# Reading an antibody interface on a J domain-containing protein

Target, a J domain-containing protein from the TACK group: MVVHMSIKPIVTREDSLKERALQILNLRYLIEQDIKAAYRRRILEYHPDKHPEDEGNPNKLEEYKNKMMAINEAHELLLDLLQNIKIDRSKYSLLENTGMVQSLLPQNVKPAPLEKTEMELWKERYRDMI

Starting antibody Fv: VH: EVQLVESGGGLVQPGGSLRLSCAASGFTISYYSMHWVRQAPGKGLEWVGWIEPKSGSTDYADSVKGRFTISADTSKNTAYLQMNSLRAEDTAVYYCARYYFPIDYWGQGTLVTVSS VL: DIQMTQSPSSLSASVGDRVTITCRASQDIRLRLAWYQQKPGKAPKLLIYSAEILKSGVPSRFSGSGSGTDFTLTISSLQPEDFATYYCQQNKNNILTFGQGTKVEIK

Predicted starting complex, target first:
């Protein structure tokens, strides 16, 4: 008789993606005006229009393209959530890429765990007892 | 400097075929998506399609889907538009364009006239 | 497909006038909107991206605003070289669509 072993809130994929999107935009809360301002601020960091010194550097341009795509995914996800639109996870593959998300965060900030639930954390804590 | 040079336009009969080229210089097309946009005489801009040269992924406007094919040769830094089953309404100046959130550079265009 | 509708189709204005062009999307495109300028016989030129960010080198008399479905391009003090056709363009999805254009004529 092992029915429901968790009395804690279950961390969903959507919860993880929401937290990653907030991290990418450097936001604590889901507030519409803040999302717009943060989006503008973040894309200006990586838009090649604002980085003429990198014109002709293909590695930098590829890096910026991928970062812009991830910032766009973060922006779209947070606005979907504000509008109560069901999250289509297939649209947010870059947010599921931990390395991509890490590249957009300060060195000392770790991306929110994707699909790490309390069960996954419990497994890590009690590995030898399983 | 970024340059896009379209070529291959001309007069062609309805039902005919024509291949346009877009030679890029000053950047490597592998790191962008390349777009085709057309403009009928005296009319507005109409998106035709794009290619991401690195992956080969493409997409097309409904008006040309099944008749037009976009391809790229990264070794020649060139994108192509193959136009088949041409119709009079395909008469336009065809622009090649570089996309980098959004289209940021355009060629000068090449005229395609489809007429009997 | 996302349809883009510009208004007006054409206008006439004097040098120094404030000019406003609007663009409406058939569905929410967030901030994924660009404005282009095209002079007769020339290729289009990017003016504004992400609804309101001015492309480097574009004069500051140009500005953009809006989000969602309703967008505006403003020229604060029209100059003779601003006589052109202006297009909005959405890039929310992988299918780009342009507005039908707005022709600005200098009196």
């Amino acid at each position: 008789m092992v029915v429901h072993m968790s009395i804690k809130p279950i961390v969903t994929r959507e919860d993880s993606l929401k937290e990653r999107a907030l991290q990418i935009l450097n936001l604590r809360y889901l507030i519409e005006q803040d999302i717009k301002a943060a989006y503008r601020r973040r894309i200006l960091e990586y838009h090649p229009d604002k980085h003429p010194e990198d014109e002709g550097n293909p590695n930098k341009l590829e890096e910026y393209k991928n970062k812009m795509m991830a910032i766009n995914e973060a922006h779209e996800l947070l606005l979907d959530l504000l509008q109560n639109i069901k999250i289509d996870r297939s649209k947010y593959s870059l947010l599921e890429n931990t390395g991509m998300v890490q590249s957009l965060l300060p060195q000392n900030v770790k991306p929110a765990p994707l699909e790490k639930t309390e069960m996954e954390l419990w497994k890590e804590r009690y590995r030898d007892m399983i | 400097e970024v340059q896009l040079v379209e070529s291959g336009g001309g007069l062609v009969q309805p039902g005919g075929s024509l291949r346009l080229s877009c030679a890029a210089s000053g950047f490597t097309i592998s790191y962008y998506s390349m777009h085709w946009v057309r403009q009928a005489p005296g009319k507005g801009l109409e998106w035709v399609g794009w290619i991401e040269p690195k992956s080969g992924s493409t997409d097309y406007a409904d008006s040309v889907k099944g008749r037009f094919t976009i391809s790229a040769d990264t070794s020649k830094n060139t994108a192509y538009l193959q136009m088949n089953s041409l119709r009079a309404e395909d008469t336009a100046v065809y622009y090649c364009a570089r996309y980098y959130f959004p289209i940021d550079y355009w060629g000068q265009g090449t005229l395609v006239t489809v007429s009997s | 497909d996302i349809q883009m509708t510009q208004s007006p189709s054409s206008l006439s204005a004097s040098v120094g006038d404030r000019v406003t062009i609007t663009c409406r999307a058939s569905q929410d495109i967030r901030l994924r909107l660009a404005w282009y300028q095209q002079k007769p016989g020339k290729a289009p030129k990017l003016l504004i991206y992400s609804a309101e960010i001015l492309k480097s080198g574009v004069p500051s008399r140009f500005s953009g605003s809006g989000s969602g479905t309703d967008f505006t391009l403003t020229i604060s003090s029209l100059q003779p070289e601003d006589f052109a056709t202006y297009y909005c363009q959405q890039n929310k999805n992988n299918i780009l669509t342009f507005g039908q254009g707005t022709k600005v004529e200098i009196k």

The site is mostly helical. VH meets a stretch running from target H47 to M69, where the nonpolar P48, L61 and M68 lie among the charged E55, E62 and K65. VL covers target Y39, I43, L44 and D49 and reaches an acidic patch at E76 and D80.

Every structure and outcome here is computed, not measured in a laboratory. Numbering runs sequentially along each chain. Binder residues carry a VH or VL prefix, and each mutant is compared with the template, the best design so far.

## VL S50W

VL S50, in CDR-L2, only grazes target Y39 and I43. Is tryptophan here predicted to be favourable for binding?

No, it is strongly unfavourable, and the template stays. The mutant cannot be placed on the target with confidence. The likely reason is that a gap suited to serine has no room for an indole ring.

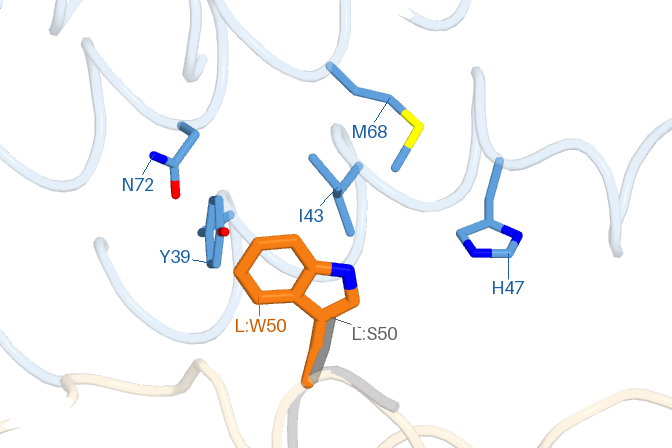
VL S50W near target Y39, I43 and H47, with the old side chain gray, the new one orange and target residues blue. In every panel, a dashed line is a polar contact in that particular model; the text goes by what most predictions agree on, which may be fewer bonds.

## VL Y49W

Framework residue VL Y49 rests against target H47 and D49 and hydrogen-bonds to D49. Going by the prediction, would you regret ordering the tryptophan mutant?

Probably, since modelled binding gets worse, and the template is unchanged. The new ring touches target I43, L44 and H47 but gives up D49. Nearby, VL L54 and VL S56 lose backbone hydrogen bonds with target K50 and D49, respectively. The extra nonpolar contact seems not to repay this disturbed polar network.

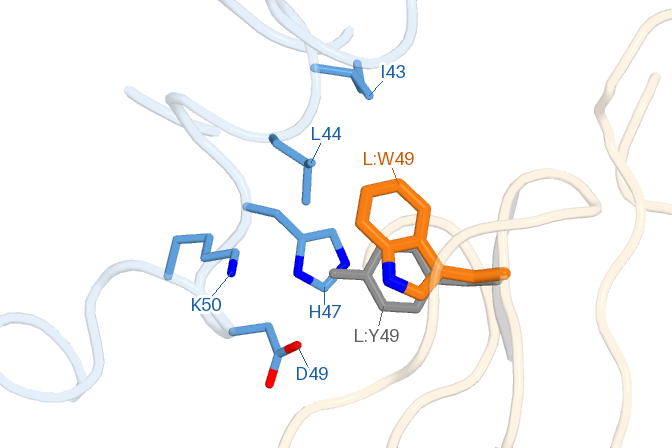
VL Y49W with target I43, L44, H47, D49 and K50.

## VH Y100F

VH Y100, in CDR-H3, lies against target P48, L61 and K65 and hydrogen-bonds to the backbone of the latter two. With phenylalanine, is predicted binding stronger or weaker?

Stronger, and this mutant becomes the template. The ring now contacts target P48, Y64 and K65, while the residue's backbone hydrogen-bonds to H47. Without a hydroxyl to satisfy, the ring can presumably settle better into this largely nonpolar pocket.

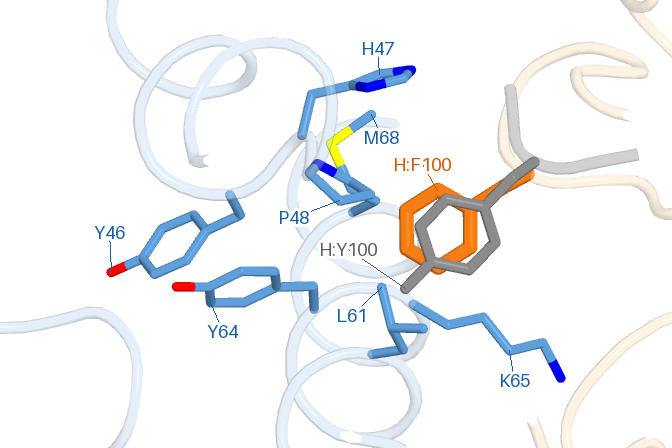
VH Y100F among target H47, P48, L61, Y64, K65 and M68.

## VL K55R and VL N91Y

VL K55 forms a salt bridge with target D49, while VL N91 has no lasting contact with the target. Are these replacements expected to be worth keeping?

Yes, predicted binding improves, and both enter the template. VL R55 merely brushes target D49 and K50, and VL Y91 makes no consistent contact. VH F100 gains packing against target H47 and M68, while VL R32 loses its hydrogen bond to Y39. The replaced residues' own contacts do not explain the gain, and neither can be credited alone.

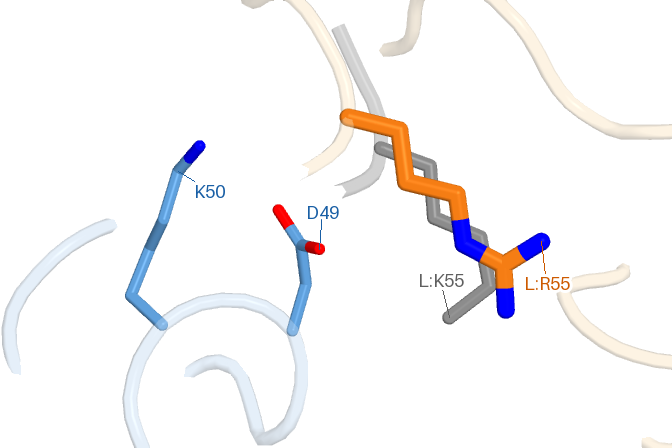
VL K55R beside target D49 and K50.

## VH K54E and VH F100S

VH K54 pairs with target E62, and VH F100 fills the pocket lined by H47, P48, Y64, K65 and M68. Does the prediction favour glutamate and serine in their places?

No, it turns sharply against them, and neither is kept. No reliable binding arrangement emerges. Glutamate would face a like charge and serine would leave the pocket mostly empty, so either could be responsible.

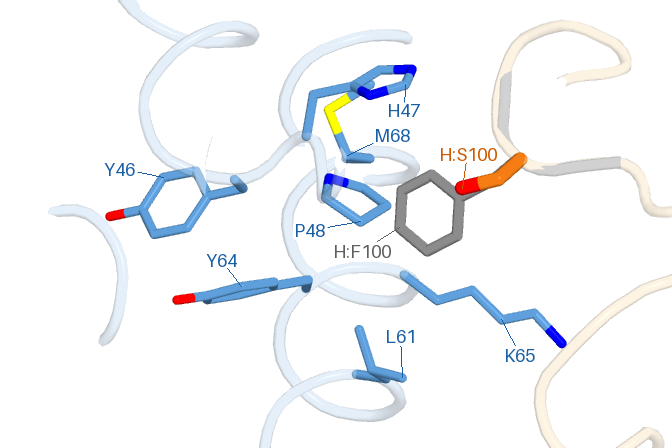
VH F100S, laid onto the template's pose, with target H47, P48, Y64, K65 and M68.

## VH F100R and VL R32S

VH F100 occupies that same pocket. VL R32, in CDR-L1, hydrogen-bonds to target N72 and H75 and forms a salt bridge with E76. Would the modelled result make you regret this pair?

Very likely, as predicted binding is far worse, and the template stands. The antibody shifts on the target. VH R100 still touches P48 but turns to the acidic D49 and E55, and VL S32 has no stable contact. The salt bridges from VH K54 to target E62 and from VH R98 to E55 disappear. New charge pairs apparently cannot make up for the original fit, though the blame cannot be divided between the replacements.

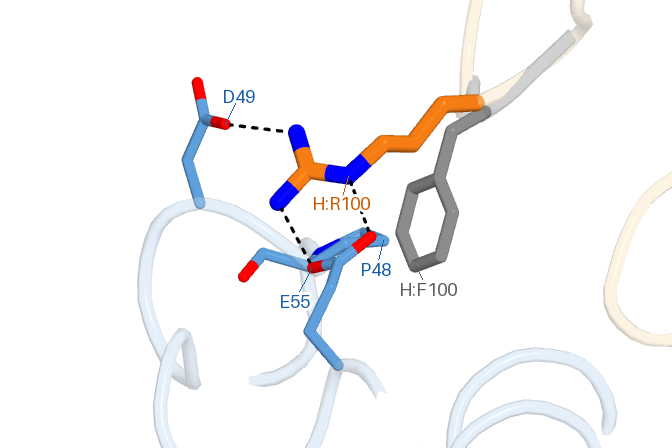
VH F100R with target P48, D49 and E55, the old binder laid onto the new pose.

## VH Y31I and VL K92R

VH Y31, in CDR-H1, leans on target P58 and E62, and VL K92, in CDR-L3, pairs with E76. Should the mutant be expected to bind more strongly or more weakly?

More strongly in the prediction, so both replacements join the template. VH I31 keeps the old contacts, adds target L61 and hydrogen-bonds through its backbone to K65. VL R92 preserves the E76 salt bridge, and VL R32 regains its bond to Y39. A compact branched side chain may fit the helix better, but arginine could equally supply the benefit.

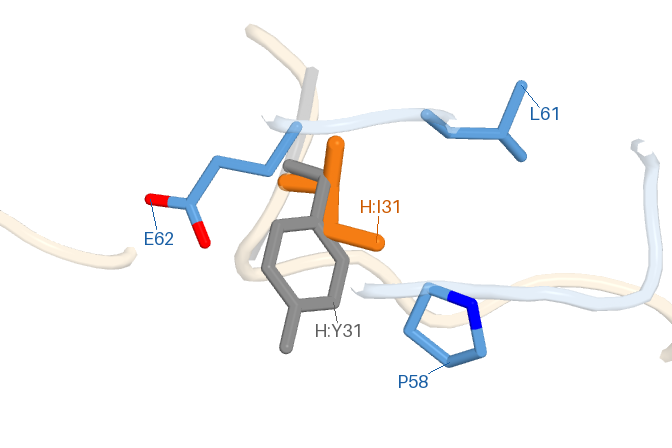
VH Y31I against target P58, L61 and E62.

## VL R92N

VL R92 holds a salt bridge with target E76. Is asparagine predicted to be worth adopting?

No, computed binding declines, and arginine stays. VL N92 has no dependable contact with the target. Lysine and arginine both reach E76, so this position probably needs a long, positively charged side chain.

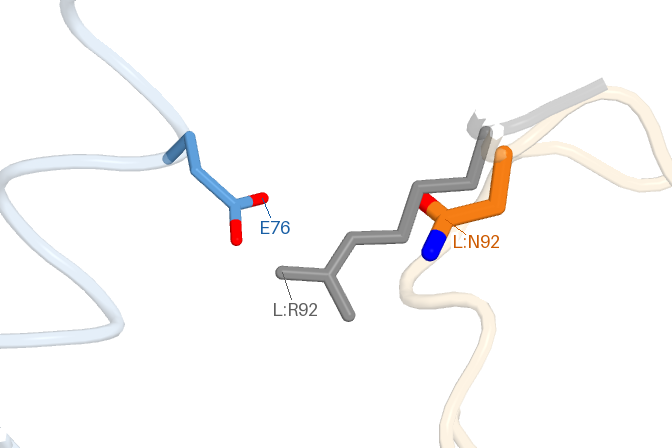
VL R92N near target E76.

## VL S56T

VL S56 hydrogen-bonds to target D49 through both backbone and side chain. Is threonine a favourable replacement for predicted binding?

It is neutral, and the template keeps serine. VL T56 retains the bonds to D49 and adds one to target K50. The shared hydroxyl probably explains the tolerance, and the added bond brings no evident reward.

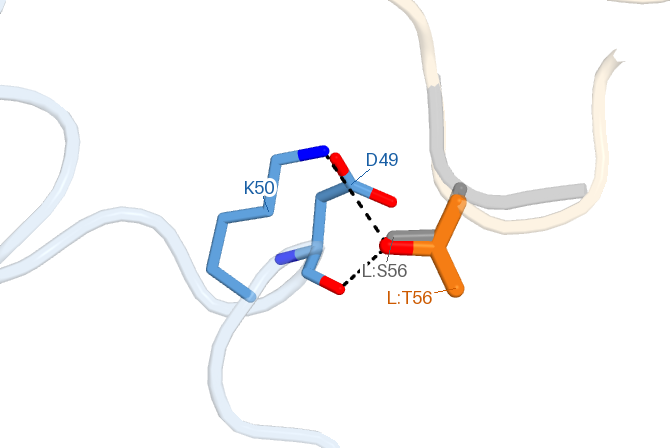
VL S56T beside target D49 and K50.

## VL R30L and VL R55H

VL R30 forms salt bridges with target E76 and D80, hydrogen-bonds to Q83 and lies against L79. VL R55 hardly reaches D49 and K50. Is this a mutant you would expect to regret ordering?

Probably, because predicted binding weakens, and it is set aside. VL L30 touches target H75, E76 and L79 but loses the polar links, while VL H55 gains a hydrogen bond to D49. VH F100 also loses packing against H47 and M68. Removing a positive charge from the acidic patch is a plausible cause, though it is not tested alone.

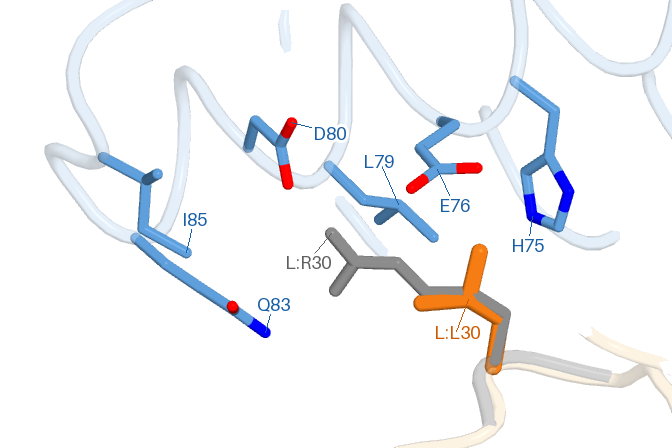
VL R30L with target H75, E76, L79, D80 and Q83.

## VH F101P and VL Y49Q

VH F101 nestles against target K65, M68 and M69, and its backbone hydrogen-bonds to H47. VL Y49 contacts H47 and D49. Which word fits this mutant's predicted binding, stronger or weaker?

Weaker, by a wide margin, so the template holds. VH P101 only skims target N72, and VL Q49 bonds to H47 but lets go of D49. VH F100 loses its hold on H47, and VH R98 its salt bridge with E55. Proline lacks both an aromatic ring and a backbone NH and may distort CDR-H3, although the glutamine may contribute too.

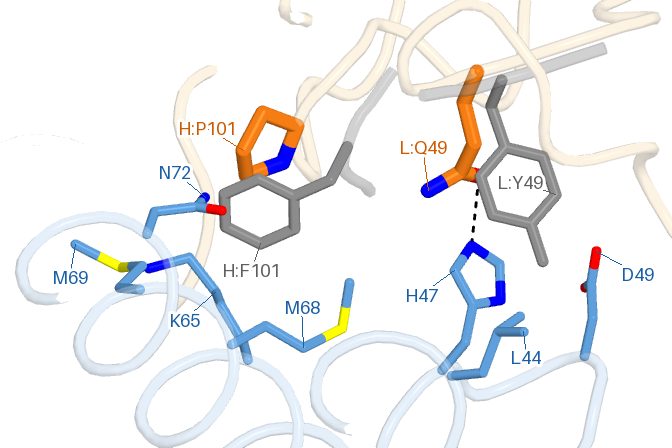
VL Y49Q and VH F101P with target H47, D49, K65, M68, M69 and N72.

## VH R98H and VL D28H

VH R98 pairs with target E55, and VL D28 hydrogen-bonds to Q83. Would histidines here be worth keeping, according to the prediction?

No, modelled binding falls steeply, and both are dropped. VH H98 makes no persistent contact, and VL H28 scarcely meets Q83. Contacts with target K36, Y39 and H47 are lost elsewhere. Shorter than arginine and mostly uncharged, histidine is probably a poor partner for E55, but either replacement could drive the loss.

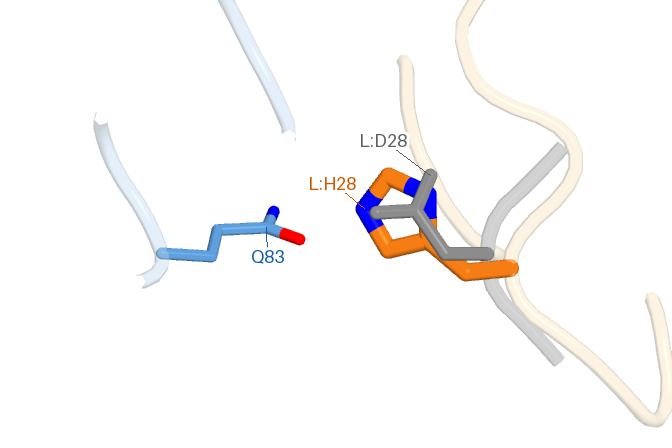
VL D28H near target Q83.

## VH I31S and VL R32Q

VH I31 contacts target P58, L61, E62 and K65. VL R32 bonds to Y39, N72 and H75 and pairs with E76. Is this pair predicted to favour binding?

It neither helps nor harms appreciably, and the template is retained. VH S31 makes only glancing contact, and VL Q32 keeps just the bond to target Y39. Meanwhile VH Y32 gains contacts with E55 and L61, and VL S56 with K50. These may compensate, or the lost contacts may matter less than they appear to.

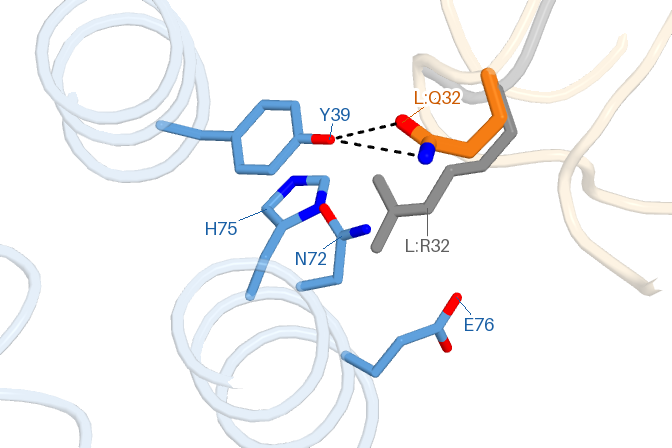
VL R32Q with target Y39, N72, H75 and E76.

## VH F101Y

VH F101 sits against target K65, M68 and M69, with its backbone bonded to H47. Would the prediction give you cause to regret tyrosine?

Not really, as computed binding is about the same, and phenylalanine stays. VH Y101 keeps the H47 bond and the M68 contact, though not those with K65 and M69. An aromatic ring on an undisturbed backbone appears to suffice.

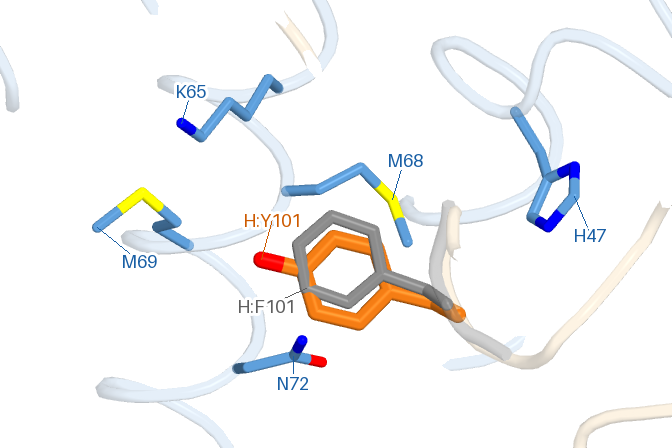
VH F101Y with target H47, K65, M68, M69 and N72.

## The best design

The best design carries VH Y31I and Y100F with VL K55R, N91Y and K92R. Its modelled interface is confident, and its predicted binding is far better than that of the starting antibody.

Final sequence: VH: EVQLVESGGGLVQPGGSLRLSCAASGFTISIYSMHWVRQAPGKGLEWVGWIEPKSGSTDYADSVKGRFTISADTSKNTAYLQMNSLRAEDTAVYYCARYFFPIDYWGQGTLVTVSS VL: DIQMTQSPSSLSASVGDRVTITCRASQDIRLRLAWYQQKPGKAPKLLIYSAEILRSGVPSRFSGSGSGTDFTLTISSLQPEDFATYYCQQYRNNILTFGQGTKVEIK

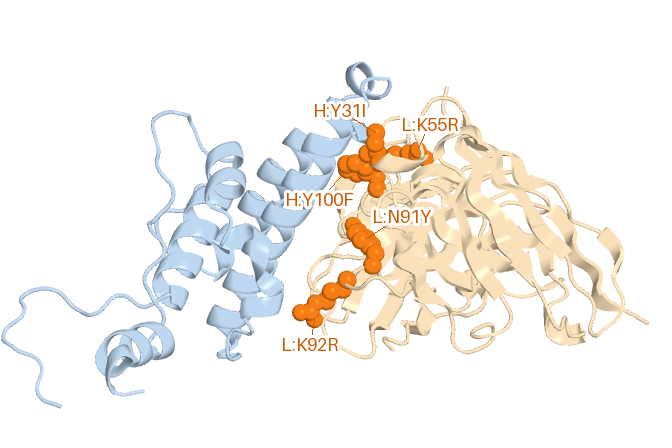
The final complex, with the target pale blue, the binder pale orange and side chains that differ from the start as orange spheres.

## What this target wants

The predictions favour an aromatic core in CDR-H3, with both residues' backbones bonded to target H47. Phenylalanine is preferred at VH 100, between target P48, Y64 and M68, while either phenylalanine or tyrosine serves at VH 101.

Around that core, they favour long positive side chains facing the target's acids. The clearest case is VL 92 opposite E76. Paired replacements also suggest keeping VL R30 near E76 and D80, VH R98 near E55 and VH K54 near E62. Target D49 is well served by tyrosine at VL 49 and serine or threonine at VL 56. VH 31 and VL 32 appear more forgiving than their contacts imply.

The predictions argue against tryptophan at VL 49 or 50 and against shortening and neutralizing VL 92. Serine or arginine at VH 100 and proline at VH 101 are also best avoided, though each is seen only alongside another replacement.